Minibinder designs against a Paracoccaceae Tat pathway signal sequence domain protein

Target, Tat pathway signal sequence domain protein: MVRTSLFALVVAGSAAAQDTGGIAVDLNRLDPADNACRLTFVAQNALAPLTALALETVLFDQAGRVAALTLFDFADLPQGSRRVRQFDVAGVACADVAQVLINGVAACTGDSTTPATCAQALRVTGSVDDVEVLQ

Starting binder: SFDEILEAVKDYIENRKSYTKEDAEELEREVEEYAKENADEDEVVEVKFGGGDDGDGPFINIIIRRRPQ

In silico complex, binder last:
């Protein structure tokens, strides 16, 4: 009887060790657009497919006053997808935008998802200098 | 109010695939009329279906801001 001890070193790569089965939303750019400020968001969904995502969003000016209250409709976000969504906020200059608050999840539709569960899974970030993104 | 406007569009946002383009365009007109009638005097309301040039259409983009002054 041959005794062969094979130590299989199973390195479970933590490449999927992002235990963040969540929704990542990054404010990636602000660009001036004819009498508006264009906000570019990059959204990535690690949850089951979403057929709808809409975020109530507040823009604050440099004085801390509400410059706009808006709904950003991200539409559908397939599982594992990355989507770029752009929104023009008319009557707001990009230089006046100091803070962007994700004030709530207005809609979130998918298998076993509700606005409340999506809000818990939502992670917001900002990639624009001098603009703070809050949740 | 913004909350009233959100309730008016919520079905479309949640069930977008059930809407034809014609249904969505009619809803856009109805929401815009509703929003203009229910906005405070110091508010400017803009309702636009569709986001930028890169999105699947139609999207809804609703902006309520105070009039400067």
């Amino acid at each position: 009887m041959v005794r062969t001890s094979l130590f299989a070193l199973v390195v479970a790569g933590s490449a999927a060790a992002q235990d963040t089965g969540g929704i990542a939303v990054d404010l990636n750019r602000l660009d001036p657009a004819d009498n508006a400020c264009r906000l570019t968001f990059v959204a990535q969904n690690a949850l089951a497919p979403l057929t709808a995502l809409a975020l109530e969003t507040v823009l604050f000016d440099q004085a801390g006053r509400v410059a706009a209250l808006t709904l950003f409709d991200f539409a559908d976000l397939p599982q594992g997808s990355r989507r770029v969504r752009q929104f023009d906020v008319a009557g707001v200059a990009c230089a006046d935008v100091a803070q962007v608050l994700i004030n709530g999840v207005a809609a979130c539709t998918g298998d076993s998802t509700t606005p409340a569960t999506c809000a818990q899974a939502l992670r917001v970030t900002g990639s624009v200098d001098d603009v703070e993104v809050l949740q | 109010s913004f909350d009233e406007i959100l309730e008016a569009v919520k079905d479309y946002i949640e069930n977008r695939k059930s809407y034809t383009k014609e249904d969505a365009e009619e809803l856009e007109r109805e929401v815009e009329e509703y929003a203009k009638e229910n906005a405070d005097e110091d508010e400017v309301v803009e309702v636009k279906f569709g986001g930028g040039d890169d999105g699947d259409g139609p999207f809804i983009n609703i902006i309520i801001r105070r009039r400067p002054q």

All structures and outcomes here were computed, and no affinity was measured.

1. F59->S/N61->Q/I63->T changed the binder's second strand, where F59 grazed target D73, N61 hydrogen-bonded to the target D88 backbone and I63 lay against target V89. The modelled interface improved, and this design became the parent sequence. In a shifted pose, S59 met D73, Q61 kept the D88 bond while reaching target F72 and F87, and T63 hydrogen-bonded to target T70. Glutamine's reach and threonine's hydroxyl may both have helped.

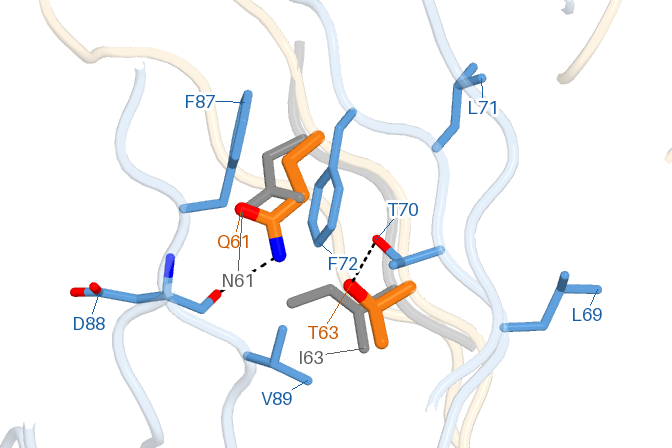
N61->Q/I63->T near target T70, F72, F87, D88 and V89, with old side chains gray, new ones orange and target residues blue. These views use one predicted model apiece and draw its polar contacts as dashes; some don't hold up in repeat predictions, and the text doesn't count them.

2. K10->V/R16->K/I60->K altered a faint contact with target A106, and R16's salt bridge and I60's backbone bonds to target D73. The design ranked far lower, with no reliable pose. Lysine may have replaced arginine's broad charged group poorly, or favored the strand less than isoleucine did.

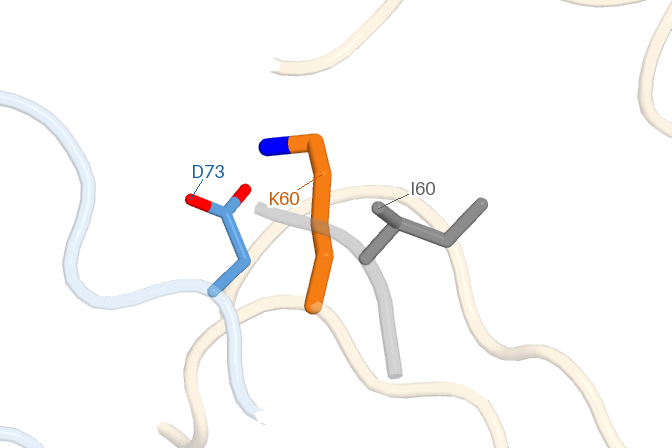
I60->K beside target D73.

3. K10->L replaced a helix residue that only brushed target A106. The ranking was about level, and the parent sequence stayed. L10 packed against A106, but binder I13 lost target A54, possibly cancelling the gain.

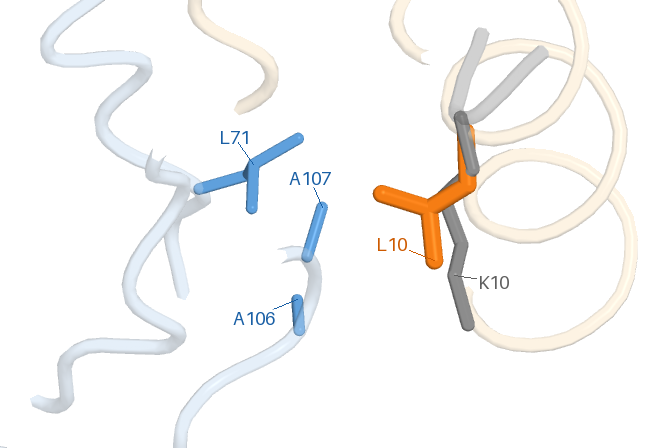
K10->L near target L71, A106 and A107.

4. K48->P/Q61->I replaced K48, salt-bridged to target D88, and Q61, which bonded to that residue's backbone and touched target F72 and F87. The modelled interface deteriorated sharply, leaving no dependable pose. Neither new side chain could hydrogen-bond, and proline may have disrupted the first strand.

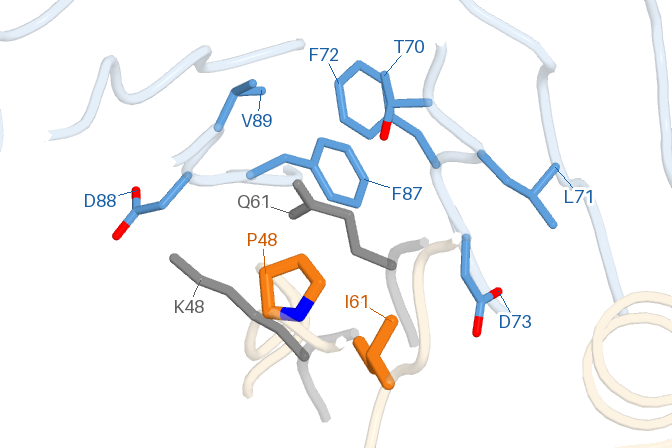
Q61->I/K48->P laid onto the earlier pose, near target F72, F87 and D88.

5. R16->Q/E46->D/R65->W changed the salt-bridge partner of target D73, a slight contact with target A90, and an arginine that bonded to the A90 backbone and lay against target A68 and G91. This design ranked far lower and could not be placed with confidence. Losing either arginine's polar contact could have been responsible.

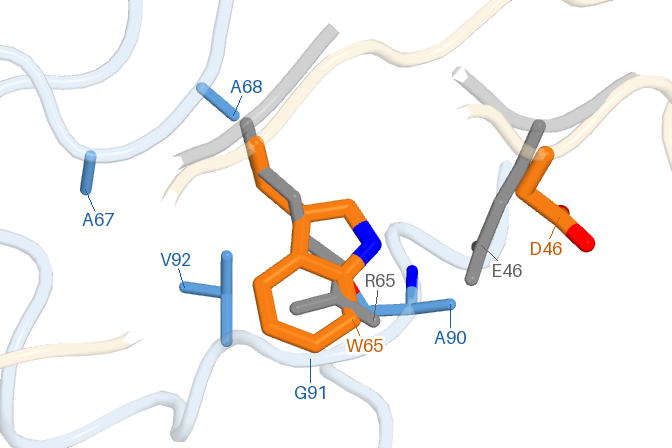
R65->W/E46->D near target A68, A90 and G91.

6. In V9->K/G55->S/Q61->E, the old residues grazed target L71, grazed target D76, and contacted target F72, F87 and D88, respectively. A much weaker binder was predicted, with no trustworthy pose. Glutamate could not donate glutamine's bond to the D88 backbone, and lysine may have been unwelcome near hydrophobic L71.

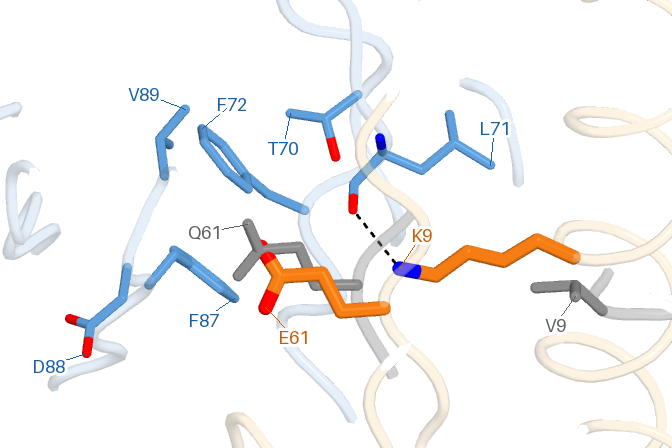
Q61->E/V9->K near target L71, F72, F87 and D88.

7. E46->Q neutralized a first-strand residue just touching target A90. The modelled interface held steady, and the change was not kept. Q46 was equally peripheral, suggesting that its charge mattered little.

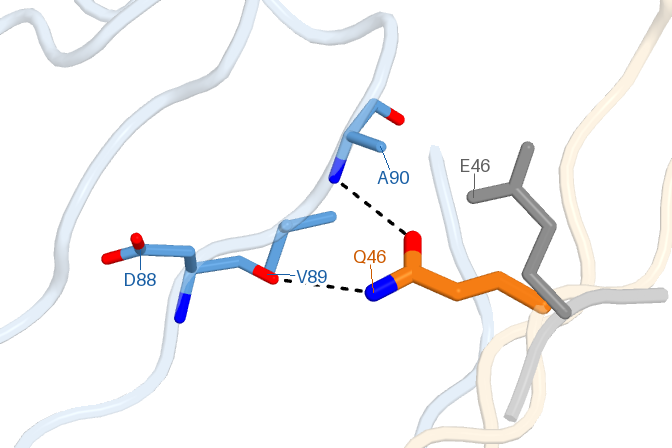
E46->Q near target D88, V89 and A90.

8. I64->V shortened a second-strand residue whose backbone paired with target L69. The modelled interface improved greatly, making this the parent sequence. The pairing persisted, and binder F2 regained contacts with target E56, L69 and T70, although K48 lost its salt bridge to target D88. The smaller side chain may have let the helix settle better, but similar F2 contacts had returned in design 7 without benefit, so contacts alone did not explain the gain.

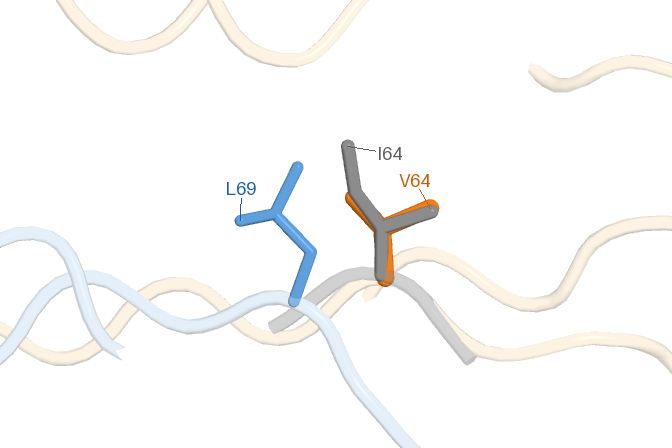
I64->V beside target L69.

9. E4->K/I60->V changed a helix residue with no lasting target contact and a strand residue bonded through its backbone to target D73. The design ranked higher and became the parent sequence. V60 kept those bonds, and binder K10 gained one to the target A106 backbone. Valine suits strands, and the added positive charge may have suited this acidic surface, but the effects were not separated.

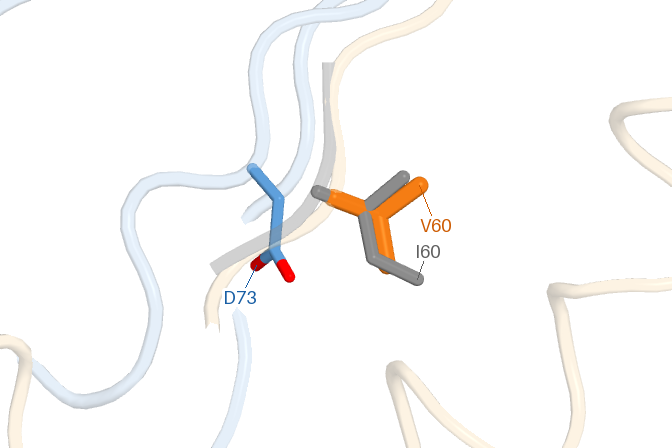
I60->V beside target D73.

10. L6->I/D40->G/G50->M replaced L6, which rested on target L71 and A106, and two residues without persistent target contacts. The design was expected to be a stronger binder and was carried forward. I6 kept only L71, M50 reached target F87, and binder I13 recovered target A54. Methionine against an aromatic ring was a plausible gain, though it was not tested alone.

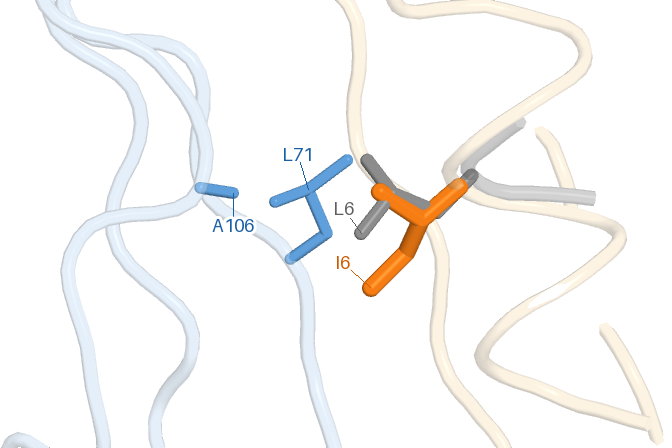
L6->I near target L71 and A106.

11. S1->M/D3->E/G51->S changed D3, which sat near the like charge of target E56, and two loop residues with no stable contacts. The design ranked far below the parent sequence. None of the new residues engaged the target, while binder R16 lost its salt bridge to target D73 and M50 left target F87, suggesting an indirect effect.

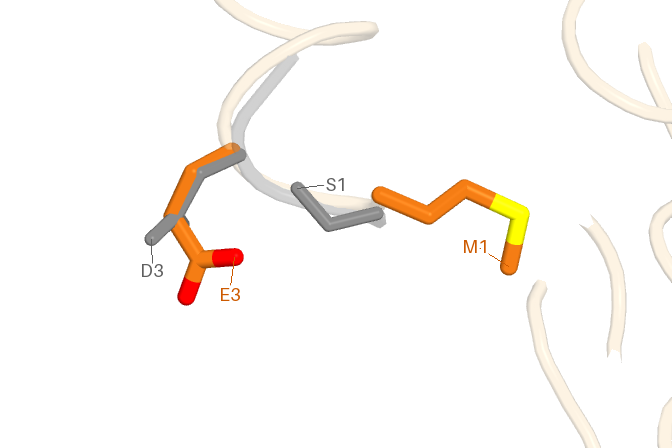
D3->E/S1->M, with no target residue close enough to draw.

12. F2->S/E46->H/R65->N replaced F2, nestled against target E56, L69, T70 and L71; E46, at the fringe of target D88 and A90; and R65, on target A90 and G91. The modelled interface deteriorated greatly. The binder docked differently, with S2 at target D88, H46 at L71 and N65 at F87. Shrinking F2 and R65 probably removed anchors of the previous pose.

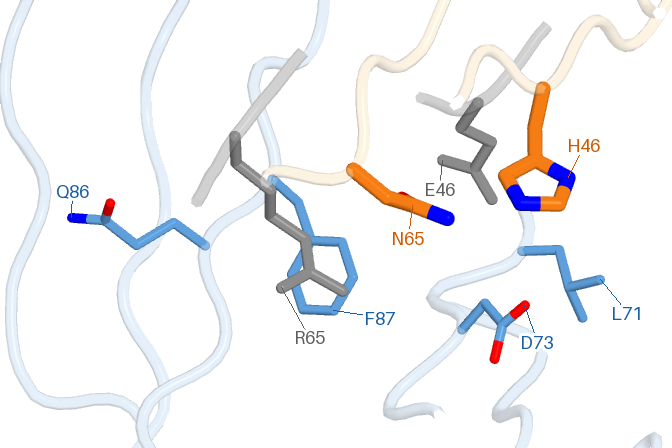
R65->N/E46->H near target L71, D73 and F87, with the old binder laid onto the new pose.

13. R16->Y/K48->A/D56->Y changed binder residues that respectively salt-bridged target D73, bonded to the target D88 backbone and sat near acidic target D76. The prediction was for a far weaker binder. Y16 only skimmed target T51, A48 made no lasting contact, and Y56 met target R83. The lost polar contacts apparently outweighed any relief of charge repulsion.

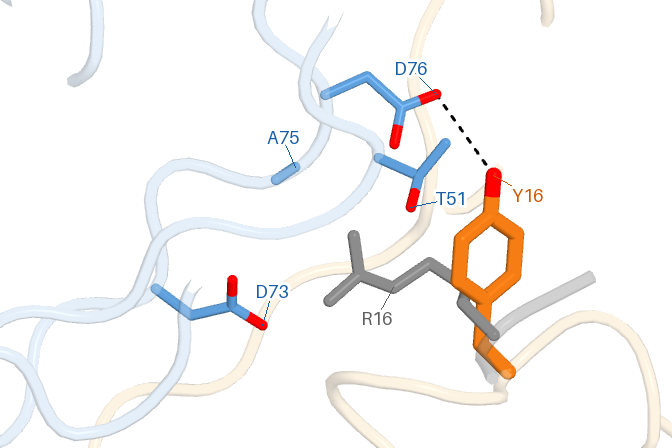
R16->Y near target T51, D73, A75 and D76.

14. D11->P/K48->Y replaced a helix residue with no steady contact and the lysine bonded to the target D88 backbone. The ranking was essentially unchanged, and the parent sequence was retained. P11 stayed clear of the target and Y48 grazed target A90. The K48 bond seemed dispensable, perhaps offset by a renewed bond from binder K10 to target A106.

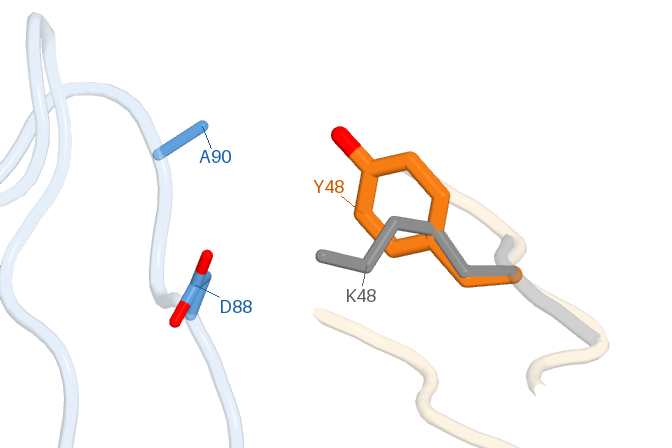
K48->Y near target D88 and A90.

15. I6->L/I13->N/E14->I altered helix residues lying on target L71, lying on target A54 and D73, and brushing target A52, A107 and T109, respectively. The design ranked much lower, without a credible pose. Leucine had served at position 6 before, so suspicion fell on the other changes, especially polar asparagine at a packed site.

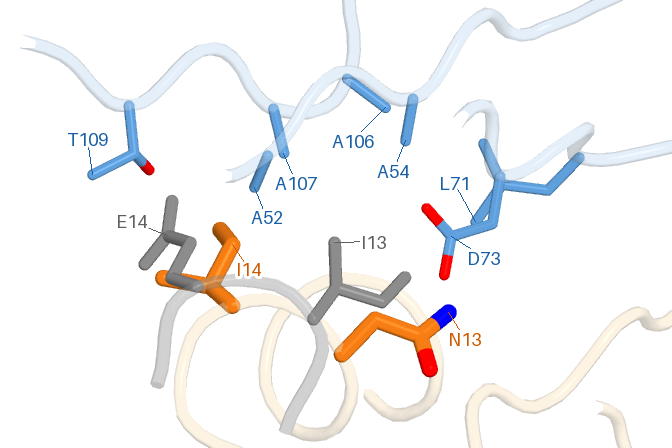
I13->N/E14->I near target A52, A54, D73, A107 and T109.

16. S1->M changed the binder's first residue, which had no steady target contact. The modelled interface deteriorated sharply. M1 made no contact either, yet binder K48 lost its bond to target D88, and P58 met target F87 as M50 left it. Serine may have capped the helix, though the contacts gave no direct explanation. This change could also have accounted for design 11.

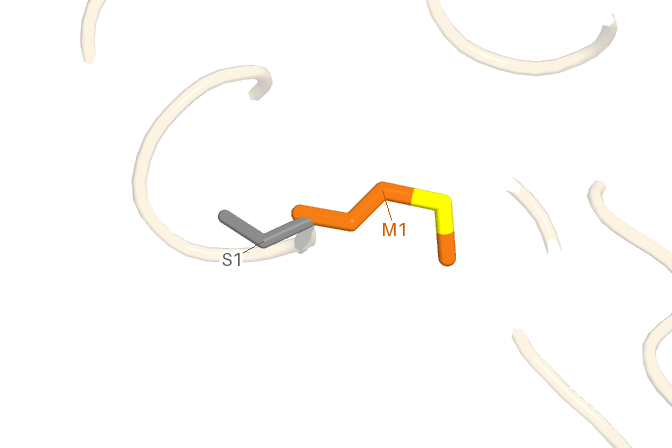
S1->M, with no target residue near enough to show.

17. K48->Y/G57->D replaced the lysine bonded to the target D88 backbone and a loop glycine with no regular contact. The design ranked lower. Y48 again grazed target A90, while D57 formed a salt bridge with target R85 but approached acidic target D76. Since design 14 had tolerated Y48, repulsion or lost loop flexibility at position 57 was the likelier cause.

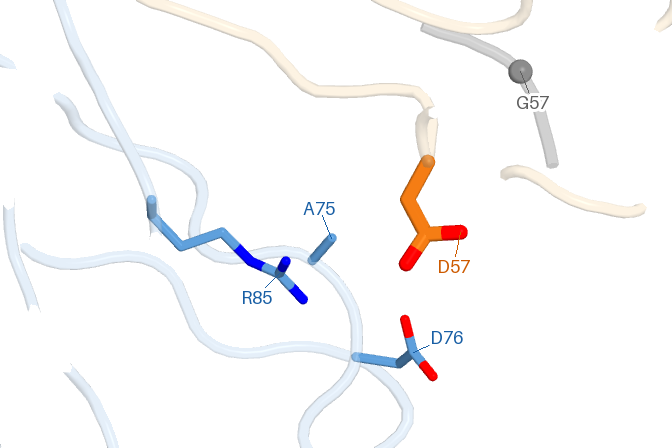
G57->D near target A75, D76 and R85, with the old binder laid onto the new pose.

18. F2->W/V9->L/R16->L changed F2 on target E56 and L69 to L71, V9 at the edge of L71, and R16 on target D73 and A75. The design was expected to be a much weaker binder. W2 kept its neighbors and added a hydrogen bond to E56, but L9 and L16 made no lasting contacts. The missing D73 salt bridge was a likely cost.

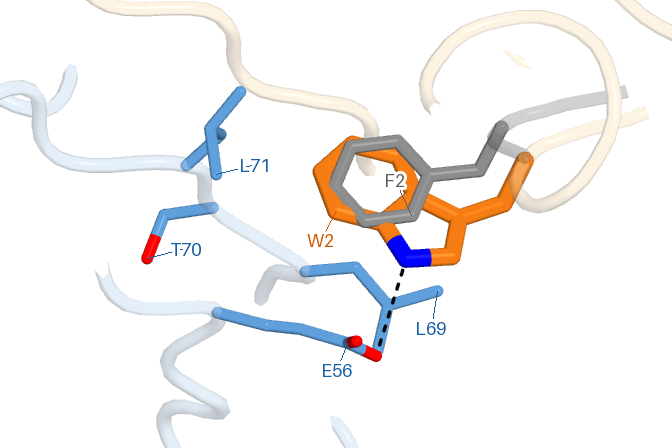
F2->W against target E56, L69, T70 and L71.

Design 10 was the best overall, ranking far above the start with a confidently predicted interface. It carried E4->K/L6->I/D40->G/G50->M/F59->S/I60->V/N61->Q/I63->T/I64->V.

Final binder: SFDKIIEAVKDYIENRKSYTKEDAEELEREVEEYAKENAGEDEVVEVKFMGGDDGDGPSVQITVRRRPQ

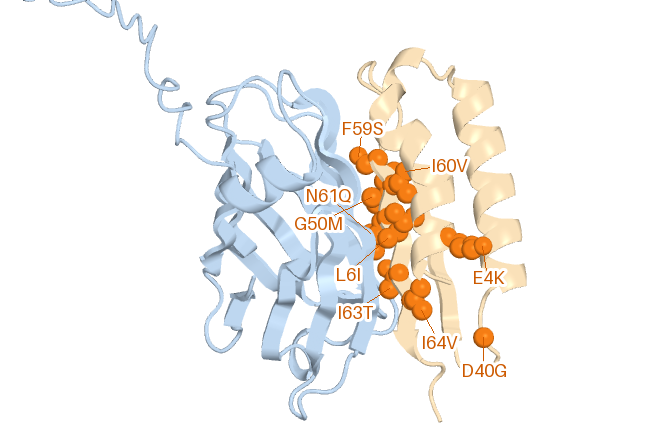
The final complex, with the target pale blue, the binder pale orange and side chains differing from the start as orange spheres.

The predictions favored a binder strand pairing through V60, I62 and V64 with the backbone of target D73, L71 and L69. Valine over isoleucine at 64 was the clearest single gain. Beside that pairing, the preferred design had a small S59 at target D73, a neutral hydrogen-bond donor, Q61, at target D88, and T63 on target T70. M50 covered target F87, and the long, polar R65 reached the target A90 backbone.

On the helix, the predictions favored hydrophobic F2, I6 and I13 against the target surface around L69, L71 and A54, with R16 pairing with target D73. Every design replacing F2, I13, R16, Q61 or R65 of the parent sequence ranked far lower, though always alongside other changes. Binder positions 10, 46 and 48 accepted some substitutions without gain. The predictions argued against methionine at position 1 and, less firmly, against proline in the first strand, glutamate at 61 and aspartate at 57 near target D76.